The target is an RNA polymerase sigma-70 region 2 domain-containing protein from Actinomycetes: MRGKDPGRLSARSNPTLKDRPMLMALAFRMVGSTHDAEDVVQETYARWYAMSPSARAGIKSATAWLVRVAGRICLDHLGSARVRREKYTGEWLP

The starting binder is an antibody Fv: VH: QVQLQESGPGLVKPSETLSLTCTVSGGSNNWGKYYYGWIRQPPGKGLEWIGSIAFLGFTDYNPSLKSRVTISVDTSKNQFSLKMNSMTAADTAVYYCARERKPKKKKRYGFNNKIIAYWGQGTLVTVSS VL: QSALTQPPSVSGAPGQRVAISCTGSSATISDNNYVHWYQQLPRTAPKLLIYGNSKRASGVPDRFSGSQSGTSASLVITGLQPEDEADYFCQSLEVTSLAEVFGTGTKVTVL

The predicted pose of the binder on its target:
């Protein structure tokens, strides 16, 4: 094999499969809905795969990167939800 | 109109900790909508992003500075702060605080990287014995 | 270290066109992120000039325009005016580190 065994690379070189449950748990804790958490996780992986191979090669920890990006997306969801609640539900909710 | 004003010491001794505060005043400031950052500029040189903090305390730091930087927020005082440990002569710069926002449109598979929409006037920090 | 390279200076006479390049890599400039531009007049703080590659900030004259193609971005000033004499910085996100990065800066001189 040129360098590494392909069988050993498949699991280690595809971190997205092992990280998804943790990203779901993180997203659910922040956004409070399974549906919204699934959207966050889907968007997180979309950004990972949108990067060029050379850009991804510069990332030391895929897990750390995925966590940071998921957190940013959760903040965007929370910011939008607060603005919507202030606009539509204002003072009438307890 | 939102205004940002840096405050803190203008002189710091080598190895000591820099502590700066940014006071946000004027206009409507929705802490949950914006991001708050620190940027520095050595005299006659370019701009370097130090870090930013978001609602809920989520922070991002420049990797080259991360080990010695802490950004925090105190919404009750309308302030956010920078601490930078182990100062050296290379850290002499004008330090700016700023308010950042995201673009209104979101790219489906891309990043909506933040816009530094409002800057403080800057404060010179000199590191000298 | 800057991941975005700009020419150190450009110059032009009043009324002329100048262009400022901002050269990056696939990690700093692509169709998947935005380039923003800041103007810094002498002895003042920077201020937002162009955002989202090409949108002018409030109050910015239409002689300023921005664009992005491939791994590069460009700021163009047409009808150069003496008050345009300033330093100009591009800025984007480095997607590998998730760090905000600035270009090396360009001094525009009006002759």
């Amino acid at each position: 094999m040129r360098g590494k065994d392909p069988g050993r690379l498949s699991a280690r070189s595809n971190p997205t499969l092992k990280d998804r449950p943790m990203l779901m748990a993180l997203a659910f804790r922040m956004v409070g809905s399974t549906h919204d958490a699934e959207d966050v996780v889907q968007e997180t992986y979309a950004r990972w795969y949108a990067m060029s191979p050379s850009a991804r090669a510069g990332i030391k920890s895929a897990t750390a990167w995925l966590v940071r990006v998921a957190g940013r997306i959760c903040l965007d969801h929370l910011g939008s939800a607060r603005v919507r609640r202030e606009k539509y539900t204002g003072e009438w909710l307890p | 109109q939102v205004q940002l004003q840096e405050s803190g010491p203008g002189l710091v001794k080598p190895s000591e900790t820099l502590s700066l505060t940014c006071t946000v005043s004027g206009g409507s400031n929705n802490w949950g909508k914006y991001y708050y950052g620190w940027i520095r500029q050595p005299p006659g040189k370019g701009l370097e992003w130090i870090g930013s903090i978001a609602f809920l305390g989520f922070t991002d730091y420049n990797p080259s500075l991360k080990s010695r930087v802490t950004i925090s927020v105190d919404t009750s005082k309308n302030q956010f702060s920078l601490k930078m440990n182990s100062m050296t002569a290379a850290d002499t710069a004008v330090y700016y605080c700023a308010r950042e926002r995201k673009p209104k449109k979101k790219k489906r598979y891309g990043f909506n990287n933040k816009i530094i929409a409002y800057w403080g006037q800057g404060t010179l920090v000199t590191v000298s014995s | 270290q800057s991941a975005l390279t700009q020419p150190p200076s450009v110059s032009g006479a009043p009324g002329q066109r100048v262009a400022i390049s901002c050269t990056g890599s696939s990690a700093t400039i692509s169709d998947n992120n935005y380039v923003h531009w800041y103007q810094q007049l002498p002895r003042t703080a920077p201020k937002l000039l162009i955002y989202g590659n090409s949108k002018r900030a409030s109050g910015v004259p239409d002689r300023f325009s921005g664009s992005q193609s491939g791994t590069s971005a460009s700021l163009v000033i047409t009808g150069l005016q003496p008050e345009d004499e300033a330093d100009y910085f591009c800025q984007s996100l480095e997607v590998t580190s998730l760090a905000e990065v600035f270009g090396t800066g360009t001094k525009v001189t009006v002759l």

The site is largely helical. The heavy chain meets target A46, R47 and the stretch from W65 to R82, while the light chain lies against target residues between A50 and V69. Numbering is sequential along each chain, not by an antibody scheme.

All structures and outcomes here are computed predictions, untested by experiment. Each step modifies the template, the best design so far.

## Step 1: light-chain V95P

There is reason to expect that light-chain V95P, in CDR-L3, makes binding much weaker. V95 rests against target M51 and hydrogen-bonds to W65 through its backbone, whereas the variant has no reliable pose. Proline restricts the backbone and lacks an amide hydrogen, either of which could upset this arrangement.

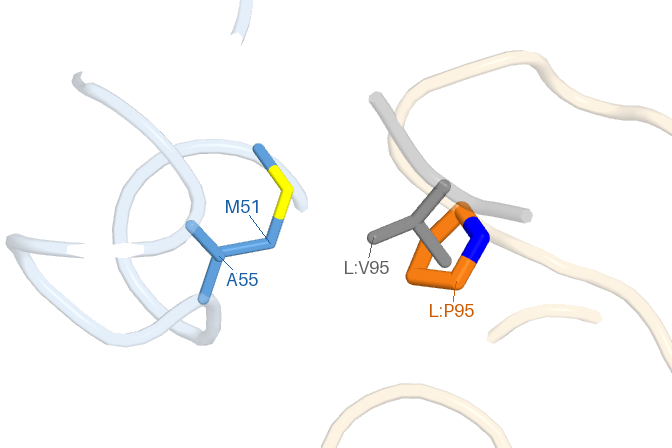
Light-chain V95P near target M51 and A55, with the old side chain gray, the new one orange and target residues blue. In every panel, a dashed line is a polar contact in that particular model; only those that persist from model to model count as bonds in the text.

## Step 2: heavy-chain Y109V, light-chain T96L

Following heavy-chain Y109V in CDR-H3 and light-chain T96L in CDR-L3, the complex is predicted to be far less stable. In the template, Y109 lies against target A46, and T96 against target A55 and I59. The variant cannot be placed with confidence, and neither change can be blamed alone.

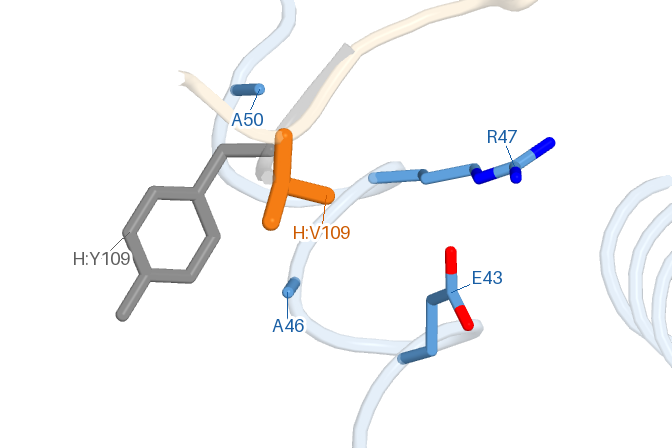
Heavy-chain Y109V near target E43, A46, R47 and A50.

## Step 3: heavy-chain Y109T, light-chain T96I

The form with heavy-chain Y109T and light-chain T96I is predicted to grip the target more tightly. T109 contacts target A50 instead of A46, and I96 adds target G58 to A55 and I59. Heavy-chain A54 also gains target L75. Isoleucine plausibly fills its nonpolar patch better than threonine, though the two changes share the credit. Both enter the template.

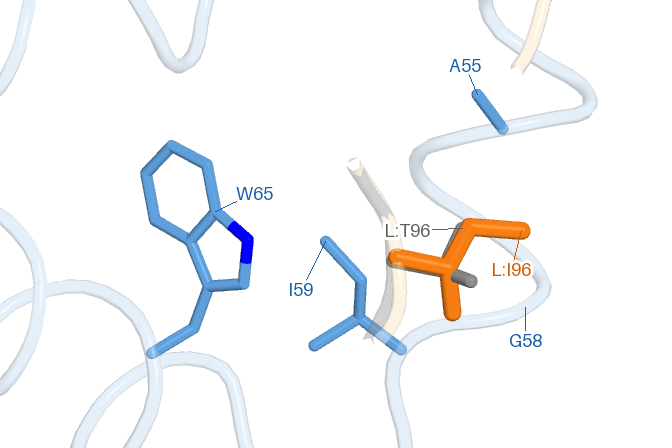
Light-chain T96I near target A55, G58, I59 and W65.

## Step 4: light-chain L98D

Light-chain L98D, in CDR-L3, is expected to make binding much weaker. L98 nestles among target W65, R68, V69 and R72, with a backbone hydrogen bond to R72. Aspartate yields no dependable pose. Nearby arginines might seem to invite an acid, but this spot probably needs nonpolar bulk against the tryptophan, valine and arginine stems.

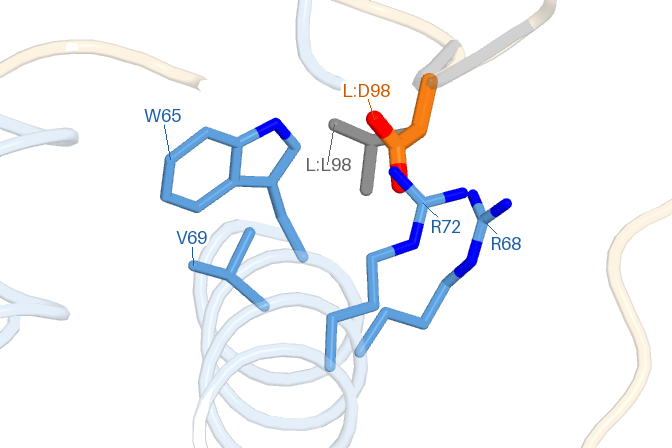
Light-chain L98D, laid onto the template's pose, near target W65, R68, V69 and R72.

## Step 5: heavy-chain K33G, light-chain S97T

After heavy-chain K33G in CDR-H1 and light-chain S97T in CDR-L3, the modelled complex is more stable. G33 gives up lysine's contact with target V83 and only grazes G79, and heavy-chain N30 loses a hydrogen bond to target E86. T97 keeps serine's backbone hydrogen bond to target R68. These contacts do not explain the gain. Both changes join the template.

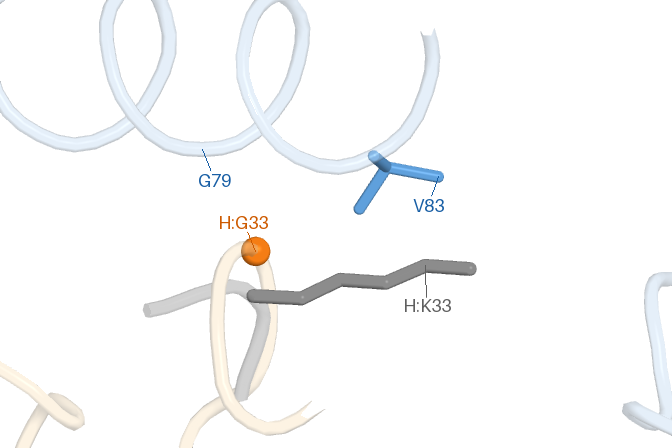
Heavy-chain K33G near target G79 and V83.

## Step 6: light-chain L93V and T97S

The form with light-chain L93V and T97S, both in CDR-L3, is predicted to grip far less tightly. Position 93 just brushes target R72 with either residue, while S97 loses the backbone bond to target R68. Serine made that bond in an earlier template, so the loss may depend on its surroundings, including V93.

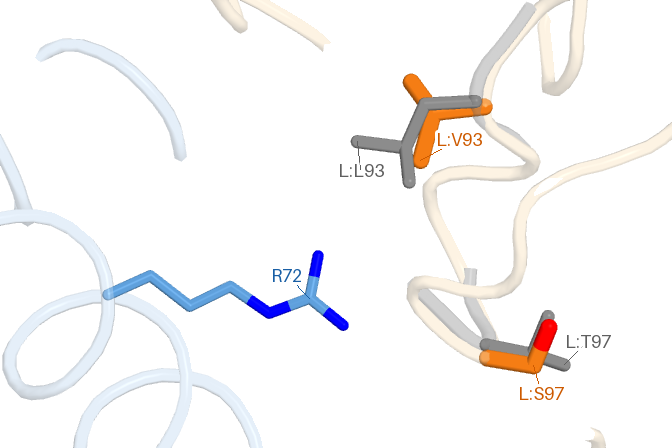
Light-chain T97S and L93V near target R72.

## Step 7: heavy-chain R108K and Y118V

There is reason to expect that heavy-chain R108K and Y118V, both in CDR-H3, weaken binding. R108 forms a salt bridge with target D39 and a hydrogen bond to its backbone, but K108 merely skims target E43. Lysine keeps the charge yet may lack the reach and bonding geometry. Position 118 has no lasting target contact either way, though it could matter indirectly.

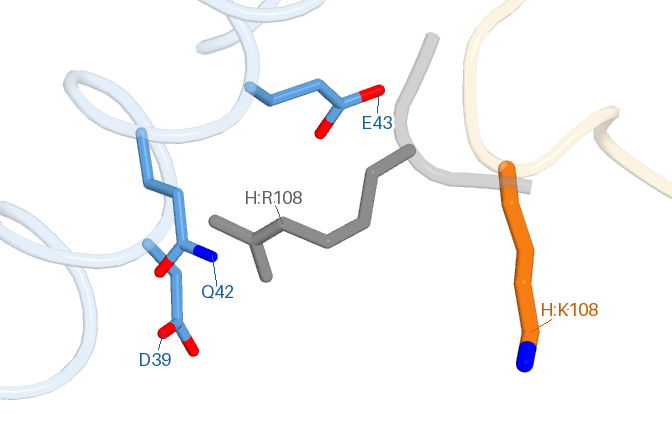
Heavy-chain R108K near target D39, Q42 and E43.

## Step 8: heavy-chain Y34F and D60Q

Following heavy-chain Y34F in CDR-H1 and D60Q in CDR-H2, the complex is computed to be much less stable. D60's salt bridges with target R68 and R72 disappear, and the binder adopts a different pose. There Q60 hydrogen-bonds to target H35, and the backbone of position 34, previously without steady contact, bonds to target Q42. Losing the charged anchor is a plausible cause.

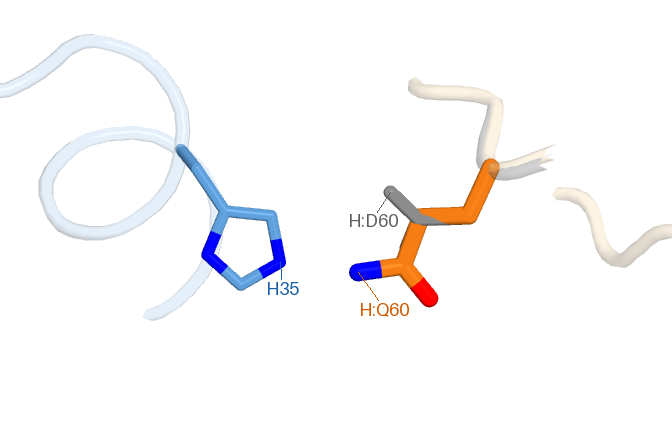
Heavy-chain D60Q near target H35, with the old binder laid onto the new pose.

## Step 9: heavy-chain G110Q

The heavy-chain G110Q form, changed in CDR-H3, is predicted to grip more tightly. Both residues make the same backbone hydrogen bond to target R47, so contacts offer no explanation. Replacing a flexible glycine may steady the loop. Q110 enters the template.

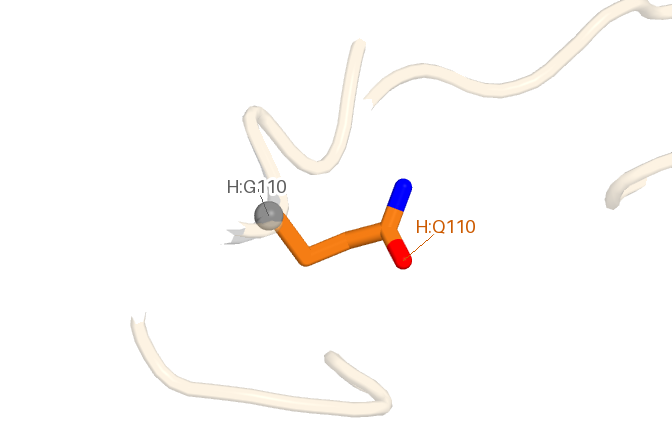
Heavy-chain G110Q, with no target residue close enough to be drawn.

## Step 10: heavy-chain F111Q

Heavy-chain F111Q, in CDR-H3, is expected to make binding weaker. F111 sits against target R47, M51 and W65. Glutamine retains only R47, adding a hydrogen bond to its backbone, while heavy-chain R108 gains target E43. These additions apparently cannot replace the ring's nonpolar packing.

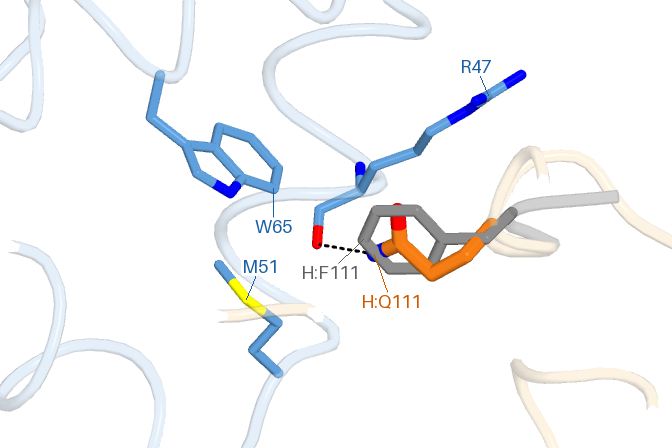
Heavy-chain F111Q near target R47, M51 and W65.

## Step 11: heavy-chain R108S and F111Y

With heavy-chain R108S and F111Y, the predicted complex is less stable. Serine drops the hydrogen bond to the backbone of target D39, leaving glancing contacts with E43, A46 and R47. Tyrosine keeps target R47 and W65 and bonds to the R47 backbone, but loses M51. Light-chain S26 also loses its bond to target S54. Either change could be responsible.

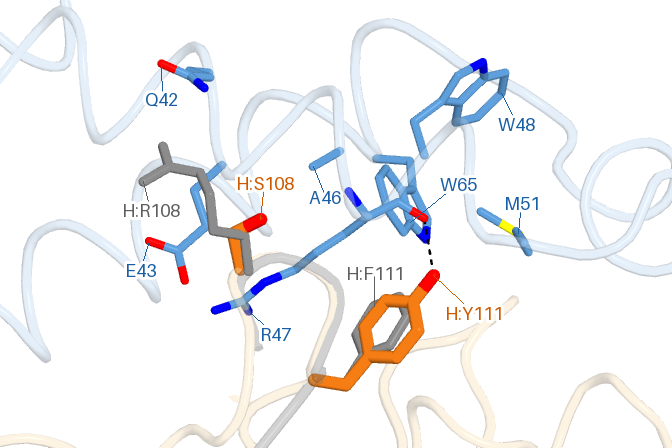
Heavy-chain F111Y and R108S near target residues including E43, R47, M51 and W65.

## Step 12: heavy-chain G32A, light-chain I96L

The form with heavy-chain G32A in CDR-H1 and light-chain I96L is expected to grip far less tightly. A32 presses on target R82, which glycine hardly reached, and L96 keeps target A55, G58 and I59. The contacts leave the drop unexplained, although the added methyl or leucine's different branching might strain a loop.

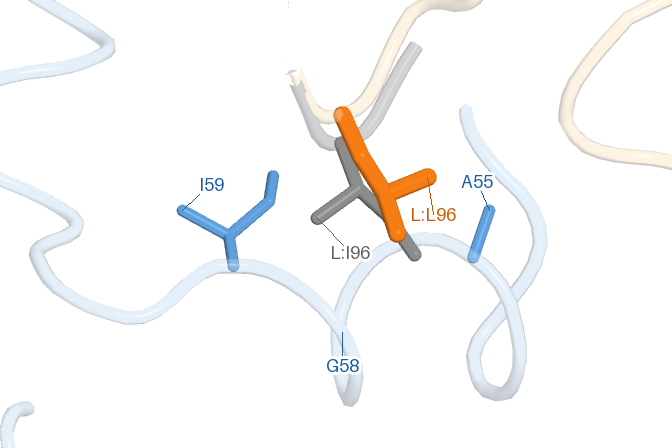
Light-chain I96L near target A55, G58 and I59.

## Step 13: light-chain S26G

There is reason to expect that light-chain S26G, in CDR-L1, leaves binding about the same. Serine hydrogen-bonds to target S52 and S54, while glycine only brushes S52. Such bonds may be worth little when water can replace them. The template keeps S26.

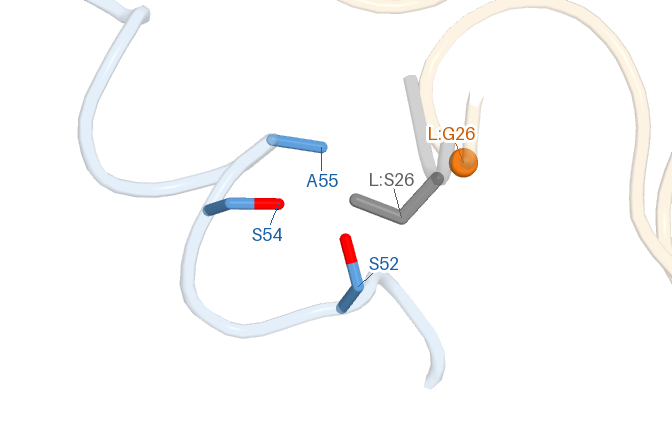
Light-chain S26G near target S52, S54 and A55.

## Step 14: heavy-chain F111Y, light-chain L93A

Following heavy-chain F111Y and light-chain L93A, the modelled complex is far less stable. Y111 leaves target R47, M51 and W65 and hydrogen-bonds to R72, while A93 loses leucine's faint touch on that arginine. Both designs that shorten L93 fare poorly, hinting that it supports the loop, but neither isolates it.

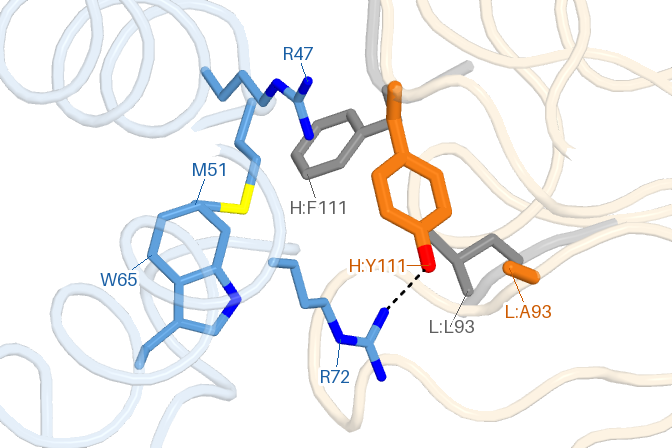
Heavy-chain F111Y and light-chain L93A near target R47, M51, W65 and R72.

## Step 15: light-chain I96Y

The light-chain I96Y form is predicted to grip much less tightly. Tyrosine keeps target A55 and G58 but loses I59, and heavy-chain L56 parts from target L75. The ring may be too bulky for this patch, disturbing contacts further away.

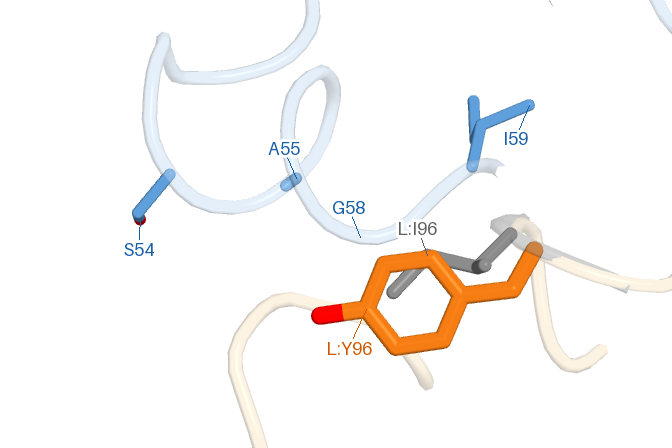
Light-chain I96Y near target S54, A55, G58 and I59.

## Step 16: light-chain I96R and L98Q

Light-chain I96R and L98Q together are expected to make binding much weaker. R96 still reaches target A55, G58 and I59, but brings charge to a nonpolar surface. Q98 retains only target V69, losing W65, R68 and R72, backbone bond included. As with L98D, polarity seems a poor fit, though R96 may contribute.

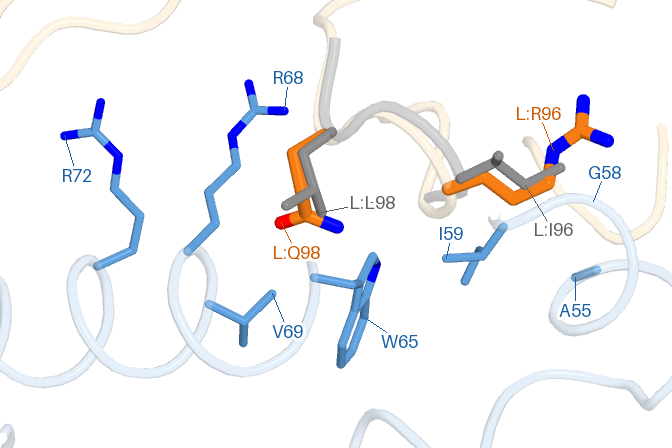
Light-chain I96R and L98Q near target A55, G58, I59, W65, R68, V69 and R72.

## Step 17: heavy-chain R108L and F111I

After heavy-chain R108L and F111I, the complex is predicted to be far less stable. L108 trades the bond to target D39 for contact with E43 and a backbone bond to R47. I111 keeps target R47 and W65 but misses M51. Heavy-chain Y35 swaps its hydrogen bond to target D76 for packing on L75, and heavy-chain F58 gains target G71. The new packing seemingly fails to offset the losses.

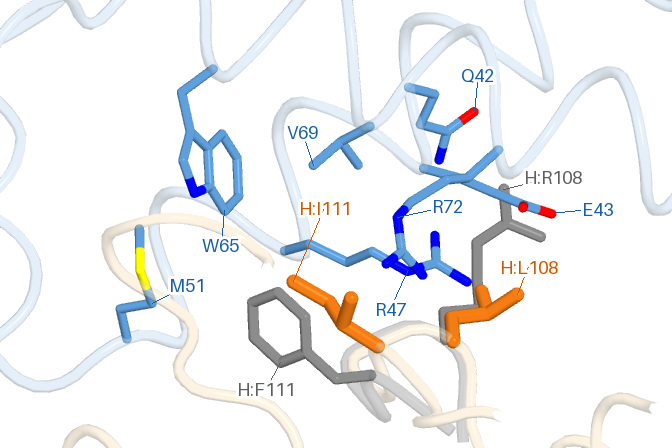
Heavy-chain R108L and F111I near target residues including E43, R47, M51 and W65.

## Step 18: heavy-chain F55Y and F111R

The form with heavy-chain F55Y in CDR-H2 and F111R is computed to grip far less tightly. The pose shifts, Y55 loses phenylalanine's hold on target L78 and R82, and heavy-chain A54 leaves target L75. R111 loses target W65 and only skims R47, A50 and M51. Repulsion from R47 may play a part.

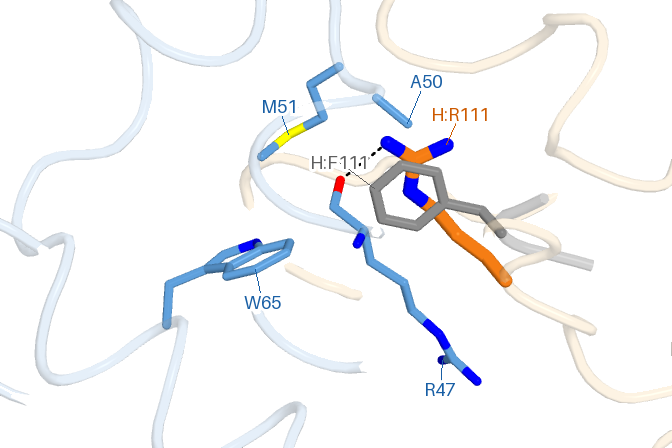
Heavy-chain F111R near target R47, A50, M51 and W65.

## The resulting design

The best design is the template from step 9, carrying heavy-chain K33G, Y109T and G110Q and light-chain T96I and S97T. It is predicted to bind far better than the start, with moderate confidence in the modelled interface.

Its sequence is: VH: QVQLQESGPGLVKPSETLSLTCTVSGGSNNWGGYYYGWIRQPPGKGLEWIGSIAFLGFTDYNPSLKSRVTISVDTSKNQFSLKMNSMTAADTAVYYCARERKPKKKKRTQFNNKIIAYWGQGTLVTVSS VL: QSALTQPPSVSGAPGQRVAISCTGSSATISDNNYVHWYQQLPRTAPKLLIYGNSKRASGVPDRFSGSQSGTSASLVITGLQPEDEADYFCQSLEVITLAEVFGTGTKVTVL

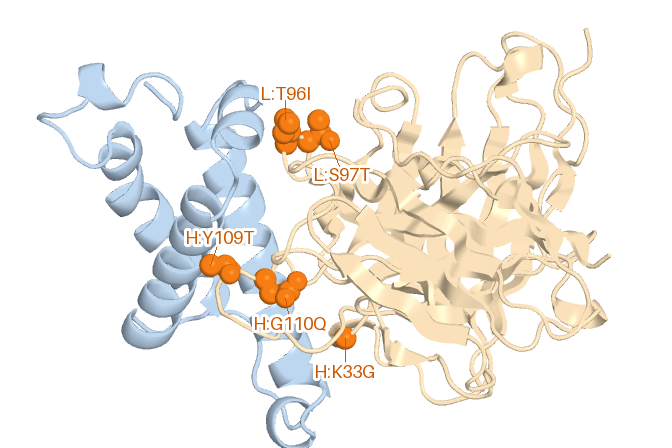
The final complex, with the target pale blue, the binder pale orange and side chains that differ from the start as orange spheres.

## What this target wants

The predictions favor well-fitted nonpolar side chains around target M51, I59 and W65. In the light chain, that means valine at 95, isoleucine at 96 and leucine at 98. In the heavy chain it means phenylalanine at 111, where every replacement loses target M51 or merely grazes it. Heavy-chain A54, F55, L56 and F58 cover a second patch around target L75 and L78.

Polar anchors accompany this packing: heavy-chain D60 pairs with target R68 and R72, K102 and Y35 with target D76, K105 with target E43, and R108 with target D39. The evidence here comes from paired changes, and favors keeping an acid at 60 and arginine at 108. Heavy-chain Q110 is preferred to glycine, while the light-chain S26 side chain appears dispensable.

The predictions argue against proline at light-chain 95, a tyrosine ring at 96, polar residues at 98, and trading the packing of heavy-chain F111 for a hydrogen bond. Even conservative swaps deserve caution, since designs with leucine at light-chain 96 or tyrosine at heavy-chain 111 fall short in every pairing tried.